User: The target is a DUF4376 domain-containing protein from Aeromonadaceae: MENHKGKTVYNKQTKAERKITELGPIPDTETELAPGPDDVWDETTASWRLDPVAINRHQKAKHAEINTWRDQQEQTPVEHDGHHWDTDAASRARIISVLMAGVMPLDYWTDADNNDQPMTLDQLRELYAAIVQQGGRIHDRQRTMKADVSALTTIEEVQAYPVGWPAEVTA

The starting nanobody, numbered sequentially along its chain, is: DVQLVESGGGVVQPGGSLRLSCVASGYTVSDALMGWYRQAPGKEREKVAHILISGFTDYADSAKGRFTISRDESKNTVYLQMNSLRPEDTAAYYCRATVYYTKLEYWGQGTLVTVSS

Predicted starting complex, target first:
């Protein structure tokens, strides 16, 4: 008869811990492998695994945090030629209208700090390109952060994942 | 079709250095959270280092300041540079990948590192 007395085992369904006091083989409903608080038993691998529902919930919450960051970034003025420029939908539409018309209405453009900066049509085209490129960087960054979060394997890592630009979140 | 092949393990004296390599196939290393784990005899497998898809790195306390994880996309390889090795670093070292679009976890076969005087 097998002797496992004194060994700690855990119920595969309930995670209830007990010490073995009987002789004989360990029941199929129990395991010597200790579970974490968010683990579920996986019969295919005969091991504990993180409950997919639990980690998925935390991943979704982190994705929502990333979406909020993205939306905030899309409303943030862009830096170009040492100045900050408005990037909201109305500001972009005004730039597009001038570029389509091919004529500057004035010899300046007002920056996000409400200062008038000398501006030619070619310079305005360069500013618009900078605005478009910043939108691309924001899109790429949020997608990369979401990929990181999707690849994390513990709830602690997901919860601790820092949202922001690399310069703002580098440890 | 995903495979991870570790190499670079061996026997080294305390204070020595080793560089472990993990060559990946079946996916691009920048599409995965890549990591190194180790398991000493009688102990649970533990994280040593991660490199995230974004390129951020994360280290276990025992590895900080001594170990460096990096990746080379042109060789589809992840490295672990281990410096100032100690007897407690003796373990089998495993490469791990979590590919973000499959969400599957892949492991290499392991490479043995022995640090002894």
């Amino acid at each position: 008869m097998e002797n496992h007395k004194g060994k700690t085992v855990y119920n595969k369904q309930t995670k209830a811990e007990r010490k073995i006091t009987e002789l004989g083989p360990i029941p199929d409903t129990e395991t010597e492998l200790a579970p974490g608080p968010d683990d579920v038993w996986d019969e295919t691998t005969a091991s504990w695994r993180l409950d997919p529902v639990a980690i998925n919930r935390h991943q979704k919450a982190k994705h929502a945090e990333i979406n909020t960051w993205r939306d905030q970034q899309e409303q943030t003025p862009v830096e170009h030629d040492g100045h900050h420029w408005d990037t909201d939908a109305a500001s972009r539409a005004r730039i597009i209208s001038v570029l389509m018309a091919g004529v500057m209405p004035l010899d300046y453009w007002t920056d996000a700090d409400n200062n008038d900066q000398p501006m030619t049509l070619d310079q305005l085209r360069e500013l618009y390109a900078a605005i478009v490129q910043q939108g691309g960087r924001i899109h790429d960054r949020q997608r990369t952060m979401k990929a990181d979060v999707s690849a994390l394997t513990t709830i602690e890592e997901v919860q601790a994942y820092p949202v922001g630009w690399p310069a703002e979140v580098t440890a | 079709d995903v495979q991870l092949v570790e190499s670079g393990g061996g026997v080294v004296q305390p204070g020595g250095s080793l560089r472990l390599s993990c060559v990946a196939s079946g996916y691009t290393v920048s599409d995965a959270l890549m990591g190194w784990y180790r398991q000493a005899p009688g102990k649970e497998r533990e994280k040593v280092a991660h490199i995230l898809i974004s390129g951020f790195t994360d280290y276990a306390d025992s590895a900080k300041g001594r170990f460096t994880i990096s990746r080379d996309e042109s060789k589809n390889t992840v490295y672990l540079q281990m410096n100032s090795l100690r007897p407690e670093d003796t373990a089998a070292y495993y490469c791990r990948a979590t590919v973000y679009y499959t969400k599957l976890e892949y492991w290499g076969q392991g490479t043995l590192v022995t640090v002894s005087s």

All structures here are computer models, and effects on binding are predicted from them rather than measured.

What does p.Leu33Ala/p.Tyr101Asp/p.Lys103Phe do as a first step?

Advisor: It is predicted to boost binding and becomes the incumbent, the design that later steps build on. In CDR3, Lys103 only grazes the target's Ser150, whereas Phe103 lays its ring against Ala147 and Ser150. In CDR1, Leu33 rests on the target's Ala151 and Leu152; the smaller Ala33 hardly reaches Ala151, and the binder's Leu52 picks up Leu152. Position 101 has no stable contact either way. Covering small helix residues with a ring may help, but no substitution can be credited separately.

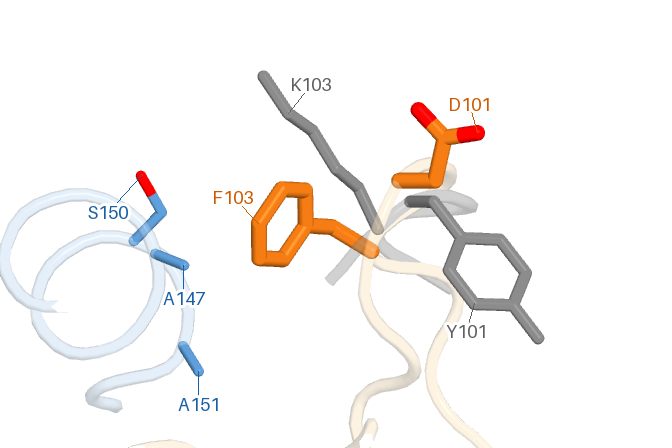
p.Lys103Phe/p.Tyr101Asp near target Ala147, Ser150 and Ala151, with the old binder overlaid on the new pose, old side chains gray, new ones orange and target residues blue. The close-ups each come from a single predicted structure, whose polar contacts are dashed; the discussion ignores those that don't recur across predictions.

User: What about p.Thr98Val/p.Phe103Asn?

Advisor: Predicted binding is about the same, so the incumbent stays. In CDR3, Val98 touches the target's Ala151 just as threonine does. Asn103 gives up the ring's packing and only brushes Ser150, while the binder's Arg96 gains a hydrogen bond to the Ala151 backbone. Gains and losses may cancel.

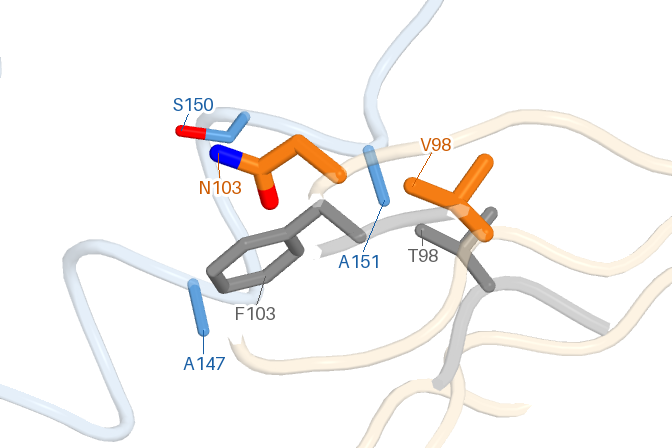
p.Phe103Asn/p.Thr98Val beside target Ala147, Ser150 and Ala151.

User: And p.Asp58Asn alone?

Advisor: Predicted binding is stronger, and this is the new incumbent. Neither residue at this CDR2 position holds a stable contact, so contacts do not explain the gain. Asp58 does lie near the target's Glu157 in the starting model, which suggests that removing its negative charge eases repulsion.

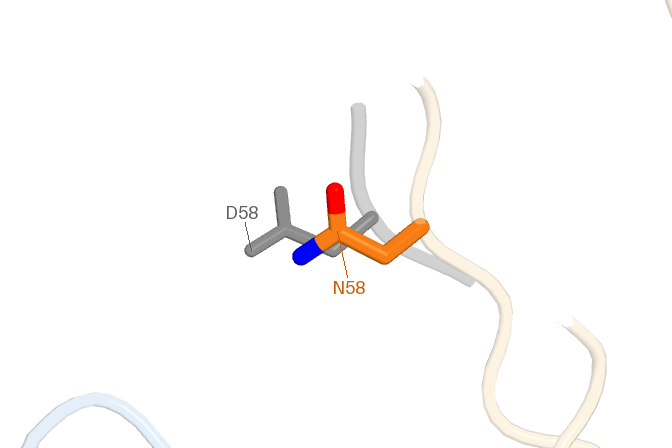
p.Asp58Asn, with no target residue close enough to be drawn.

User: How does p.Leu52Ser/p.Ile53Trp/p.Ser54Arg fare?

Advisor: It is predicted to diminish binding sharply, and no reliable binding arrangement emerges. In the incumbent, this CDR2 stretch surrounds the target's Asp148. Leu52 nestles against Asp148, Leu152 and Tyr161, Ile53 touches Ala147, and the backbone at 53 and 54 hydrogen-bonds to Asp148, as does the Ser54 hydroxyl. Shrinking the leucine while enlarging its neighbors probably spoils that fit.

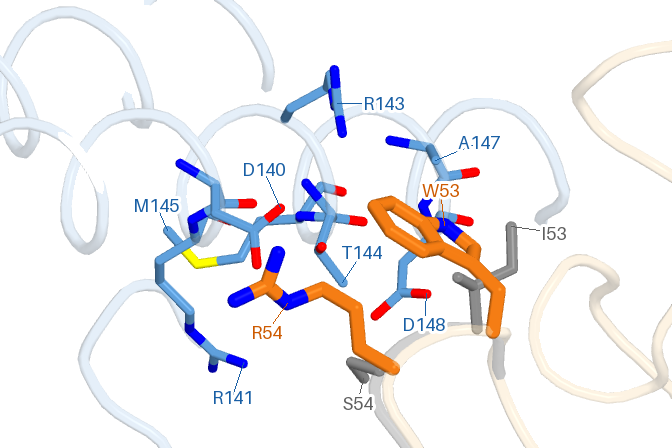
p.Ser54Arg/p.Ile53Trp overlaid on the earlier pose, near target Arg141, Thr144, Ala147 and Asp148.

User: What if the only substitution is p.Ser54Arg?

Advisor: Predicted binding is again much weaker, with no dependable placement of the nanobody. Arginine might seem a good partner for the target's Asp148, but it replaces a short hydroxyl already bonded there. In this background, the long, charged side chain apparently does not make up for that loss.

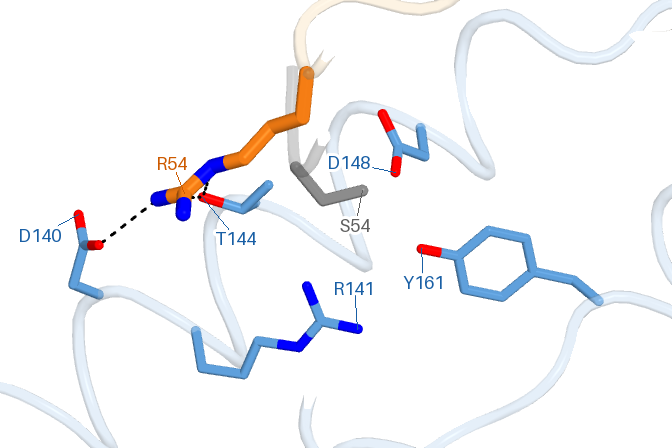
p.Ser54Arg among target Asp140, Arg141, Thr144, Asp148 and Tyr161.

User: What happens with p.Val99Asn?

Advisor: A large drop in binding is predicted, and the pose becomes uncertain. Val99 has no lasting contact with the target, so the interface offers no direct explanation. Its branched, nonpolar side chain may support the shape of CDR3.

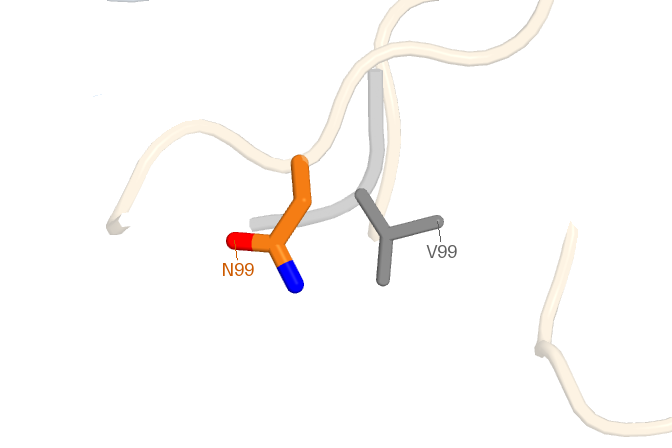
p.Val99Asn overlaid on the earlier pose, with no target residue near enough to show.

User: And p.Leu52Phe/p.Phe103Arg?

Advisor: The pair is predicted to diminish binding greatly, leaving no trustworthy pose. Phenylalanine keeps position 52 hydrophobic, but may be too broad for the space between the target's Asp148, Leu152 and Tyr161. Arg103 also puts a charge where the incumbent's ring covers the target's Ser150 and Ala151. Either could be responsible.

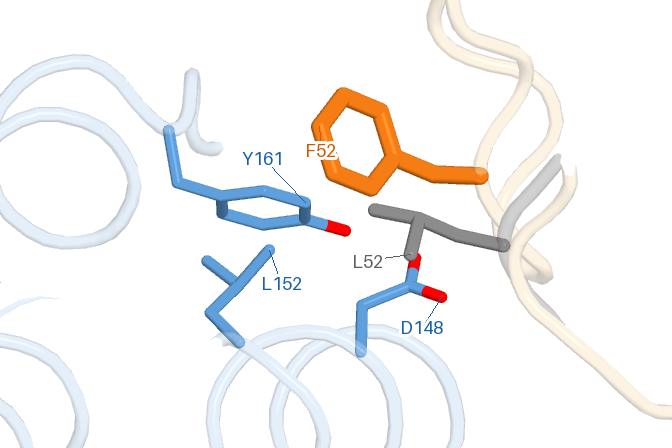
p.Leu52Phe beside target Asp148, Leu152 and Tyr161.

User: What about p.Leu52Phe/p.Ile53Asn?

Advisor: Predicted binding is far weaker, and the complex cannot be modelled with confidence. Phe103 is intact this time, which adds suspicion to Phe52. However, Asn53 also removes the nonpolar side chain that meets the target's Ala147, so the cause is not isolated.

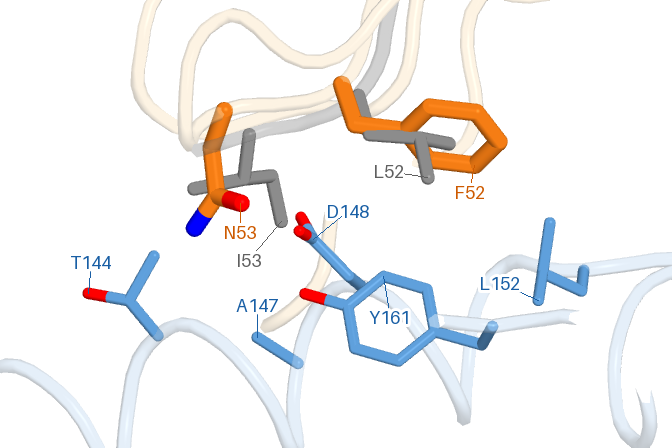
p.Leu52Phe/p.Ile53Asn overlaid on the earlier pose, with target Thr144, Ala147, Asp148, Leu152 and Tyr161.

User: How does p.Leu52Asp/p.Phe103Asn compare?

Advisor: Predicted binding falls steeply, with no well-defined pose. Asn103 is tolerated in the second step, so Asp52 is the likelier cause. It would place a negative charge beside the target's Asp148 and against the largely nonpolar surface of Leu152 and Tyr161.

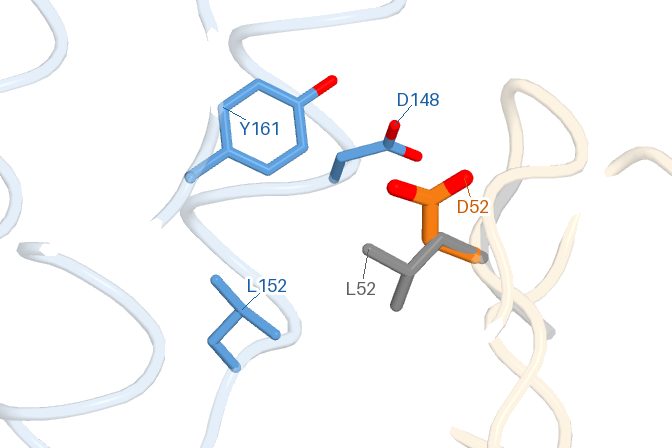
p.Leu52Asp overlaid on the earlier pose, facing target Asp148, Leu152 and Tyr161.

User: What does p.Ser54Ala/p.Phe103Arg do?

Advisor: It is predicted to diminish binding severely, and the nanobody has no convincing placement. Ala54 lacks the hydroxyl that bonds to the target's Asp148, and Arg103 replaces the ring lying on Ser150 and Ala151. Their effects cannot be separated.

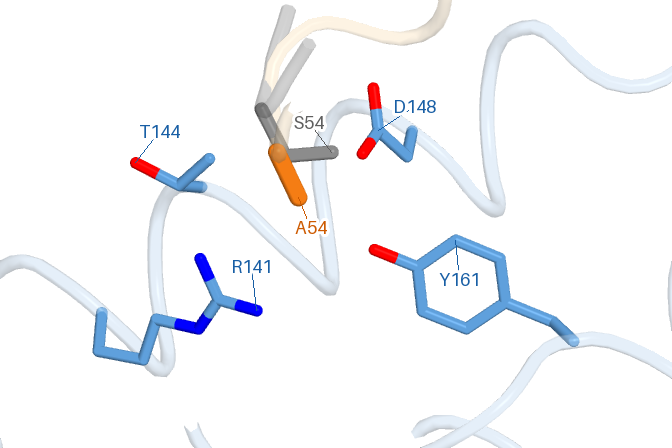
p.Ser54Ala near target Arg141, Thr144, Asp148 and Tyr161.

User: And p.Ser54Arg/p.Tyr100Lys?

Advisor: This combination is predicted to boost binding and becomes the incumbent. In CDR3, Tyr100 simply leans on the target's Ala147. Lys100 forms a salt bridge with Asp140, runs along Arg143 and Thr144, and hydrogen-bonds to Thr144.

Arg54 keeps the backbone bond to Asp148, lies against Arg141, Thr144 and Tyr161, and hydrogen-bonds to Tyr161 and the Pro162 backbone, despite Arg141's nearby positive charge. The binder's Ile53 shifts from Ala147 to Thr144 and Asp148, and Phe103 leaves Ser150 and Ala151. Since p.Ser54Arg alone fares poorly, Lys100 makes the difference here, perhaps by anchoring a shifted pose that accommodates the arginine.

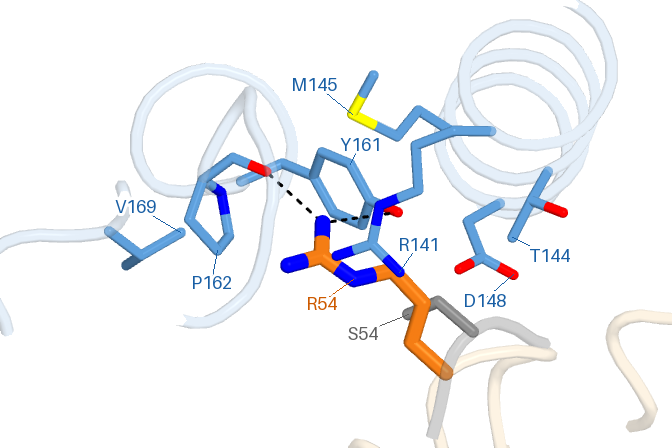
p.Ser54Arg with target Arg141, Thr144, Asp148, Tyr161 and Pro162.

User: What follows from p.Lys100Arg/p.Asp101Pro?

Advisor: Much weaker binding is predicted, with no reliable pose. Arg100 retains the charge, but its broader tip may not reproduce lysine's fit with the target's Asp140 and Thr144. Asp101 only skims the target's Arg143, yet proline there would restrict the loop and remove a backbone hydrogen-bond donor. Either change could unsettle CDR3.

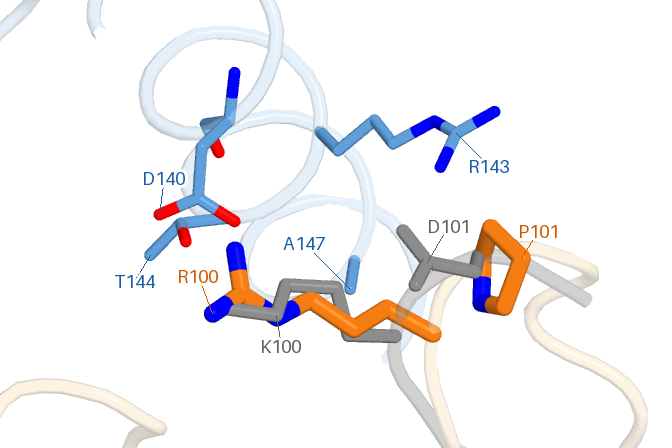
p.Lys100Arg/p.Asp101Pro overlaid on the earlier pose, near target Asp140, Arg143, Thr144 and Ala147.

User: What about p.Thr98Val/p.Leu104Thr?

Advisor: Predicted binding is stronger, making this the incumbent. Thr98 now only grazes the target's Ala147, Ser150 and Ala151, whereas Val98 sits firmly against Ala151; a methyl in place of a hydroxyl plausibly suits that nonpolar spot. The binder's Arg96 gains a hydrogen bond to the Ala151 backbone, as it does with Val98 in the second step. Position 104 makes no stable contact before or after, though an indirect contribution remains possible.

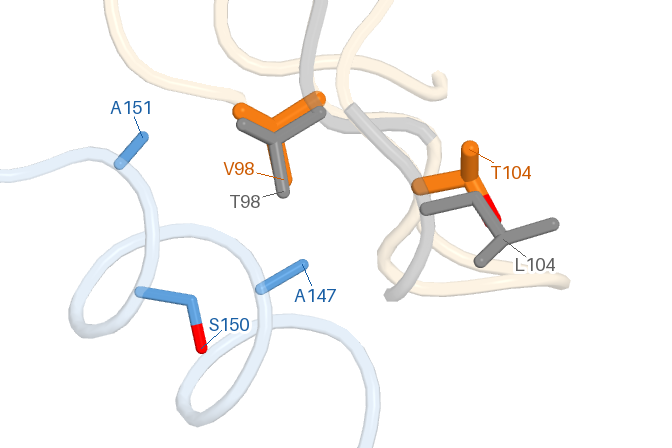
p.Thr98Val/p.Leu104Thr near target Ala147, Ser150 and Ala151.

User: And p.Leu52Arg/p.Val98Ser?

Advisor: These substitutions are predicted to diminish binding drastically, and the pose is unresolved. Arg52 would push a long, charged group into leucine's place among the target's Asp148, Leu152 and Tyr161, while Ser98 offers less nonpolar surface to Ala151. Both plausibly cost packing.

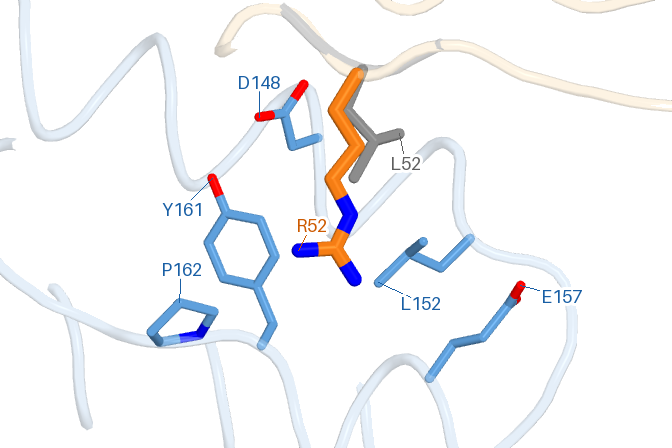
p.Leu52Arg overlaid on the earlier pose, with target Asp148, Leu152, Glu157, Tyr161 and Pro162.

User: How does p.His50Arg/p.Phe56Leu do?

Advisor: Predicted binding is weaker, so the incumbent stands. In CDR2, His50 makes only glancing contact with the target's Leu152 and Glu157, and Arg50 gains a salt bridge to Glu157. But Leu56 loses the hold that Phe56 has on the target's Tyr161 and Pro162. The binder's Leu52 also loses Tyr161, and its framework Lys47 loses a hydrogen bond to Thr153. The new ion pair seems not to repay these losses.

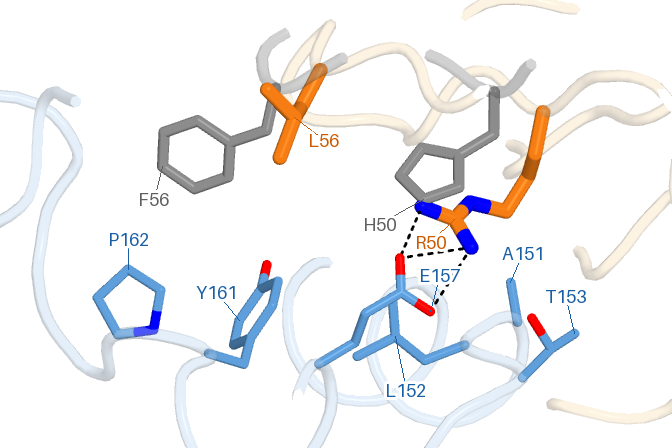
p.His50Arg/p.Phe56Leu near target Leu152, Thr153, Glu157, Tyr161 and Pro162.

User: What does p.Arg54Ala/p.Lys100Tyr do?

Advisor: A large loss of binding is predicted. Ala54 retains only the backbone bond to the target's Asp148. Tyr100 hydrogen-bonds to Arg143 and touches it and Ala147, but gives up the Asp140 salt bridge and the bond to Thr144. The binder's Lys47, Asn58 and Asp101 also lose hydrogen bonds to Thr153, Glu157 and Arg143, respectively, suggesting that the whole interface loosens.

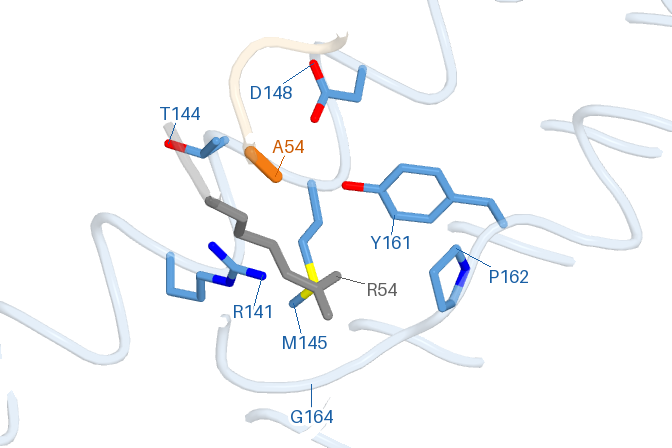
p.Arg54Ala with target Arg141, Thr144, Asp148, Tyr161 and Pro162.

User: And p.Arg54Leu/p.Phe103Lys?

Advisor: Predicted binding is essentially unchanged, and the incumbent is kept. Leu54 preserves the backbone bond to the target's Asp148 and fits against Arg141, Thr144 and Met145. It loses arginine's bonds to Tyr161 and Pro162, but avoids the like charge beside Arg141. Lys103 has no stable contact, whereas the incumbent's Phe103 covers the target's Arg143, Lys146 and Ala147. With Lys100 present, neither Arg54 nor Phe103 appears indispensable, although opposing effects may cancel.

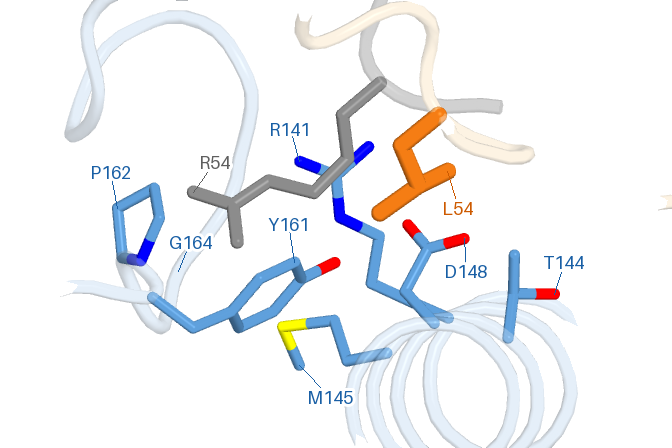
p.Arg54Leu with target Arg141, Thr144, Met145, Asp148 and Tyr161.

User: Which design is best overall, and what does this target want from a binder?

Advisor: The best carries p.Leu33Ala/p.Ser54Arg/p.Asp58Asn/p.Thr98Val/p.Tyr100Lys/p.Tyr101Asp/p.Lys103Phe/p.Leu104Thr. Its predicted binding is much stronger than the starting nanobody's, with moderate confidence in the modelled interface.

Its sequence is: DVQLVESGGGVVQPGGSLRLSCVASGYTVSDAAMGWYRQAPGKEREKVAHILIRGFTNYADSAKGRFTISRDESKNTVYLQMNSLRPEDTAAYYCRAVVKDTFTEYWGQGTLVTVSS

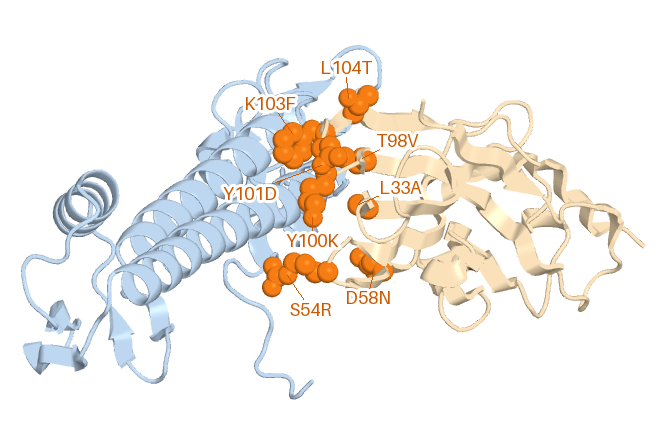
The whole final complex, with the target pale blue, the binder pale orange and side chains that differ from the start as orange spheres.

The predictions favor a binder that follows the target helix from Asp140 to Ala151 and covers the adjoining Leu152, Tyr161 and Pro162. In CDR2, that means leucine at 52, the backbone at 53 and 54 bonded to the target's Asp148, and an aromatic ring at 56 against Tyr161 and Pro162. Position 54 can be serine alongside Tyr100, or arginine or leucine alongside Lys100.

In CDR3, they favor Lys100 reaching the target's Asp140 and Thr144, a small nonpolar residue at 98 against Ala151, and Val99 left in place. Phe103 adds packing but seems replaceable. The target's Glu157 is best met by the binder's Lys47 and a neutral Asn58.

The predictions argue against a negative charge at 58, asparagine at 99, and arginine at 54 without Lys100. Small polar, charged or aromatic replacements for Leu52, alanine at 54, arginine at 103 and the Arg100/Pro101 pair are also best avoided, though each is seen only in combined substitutions.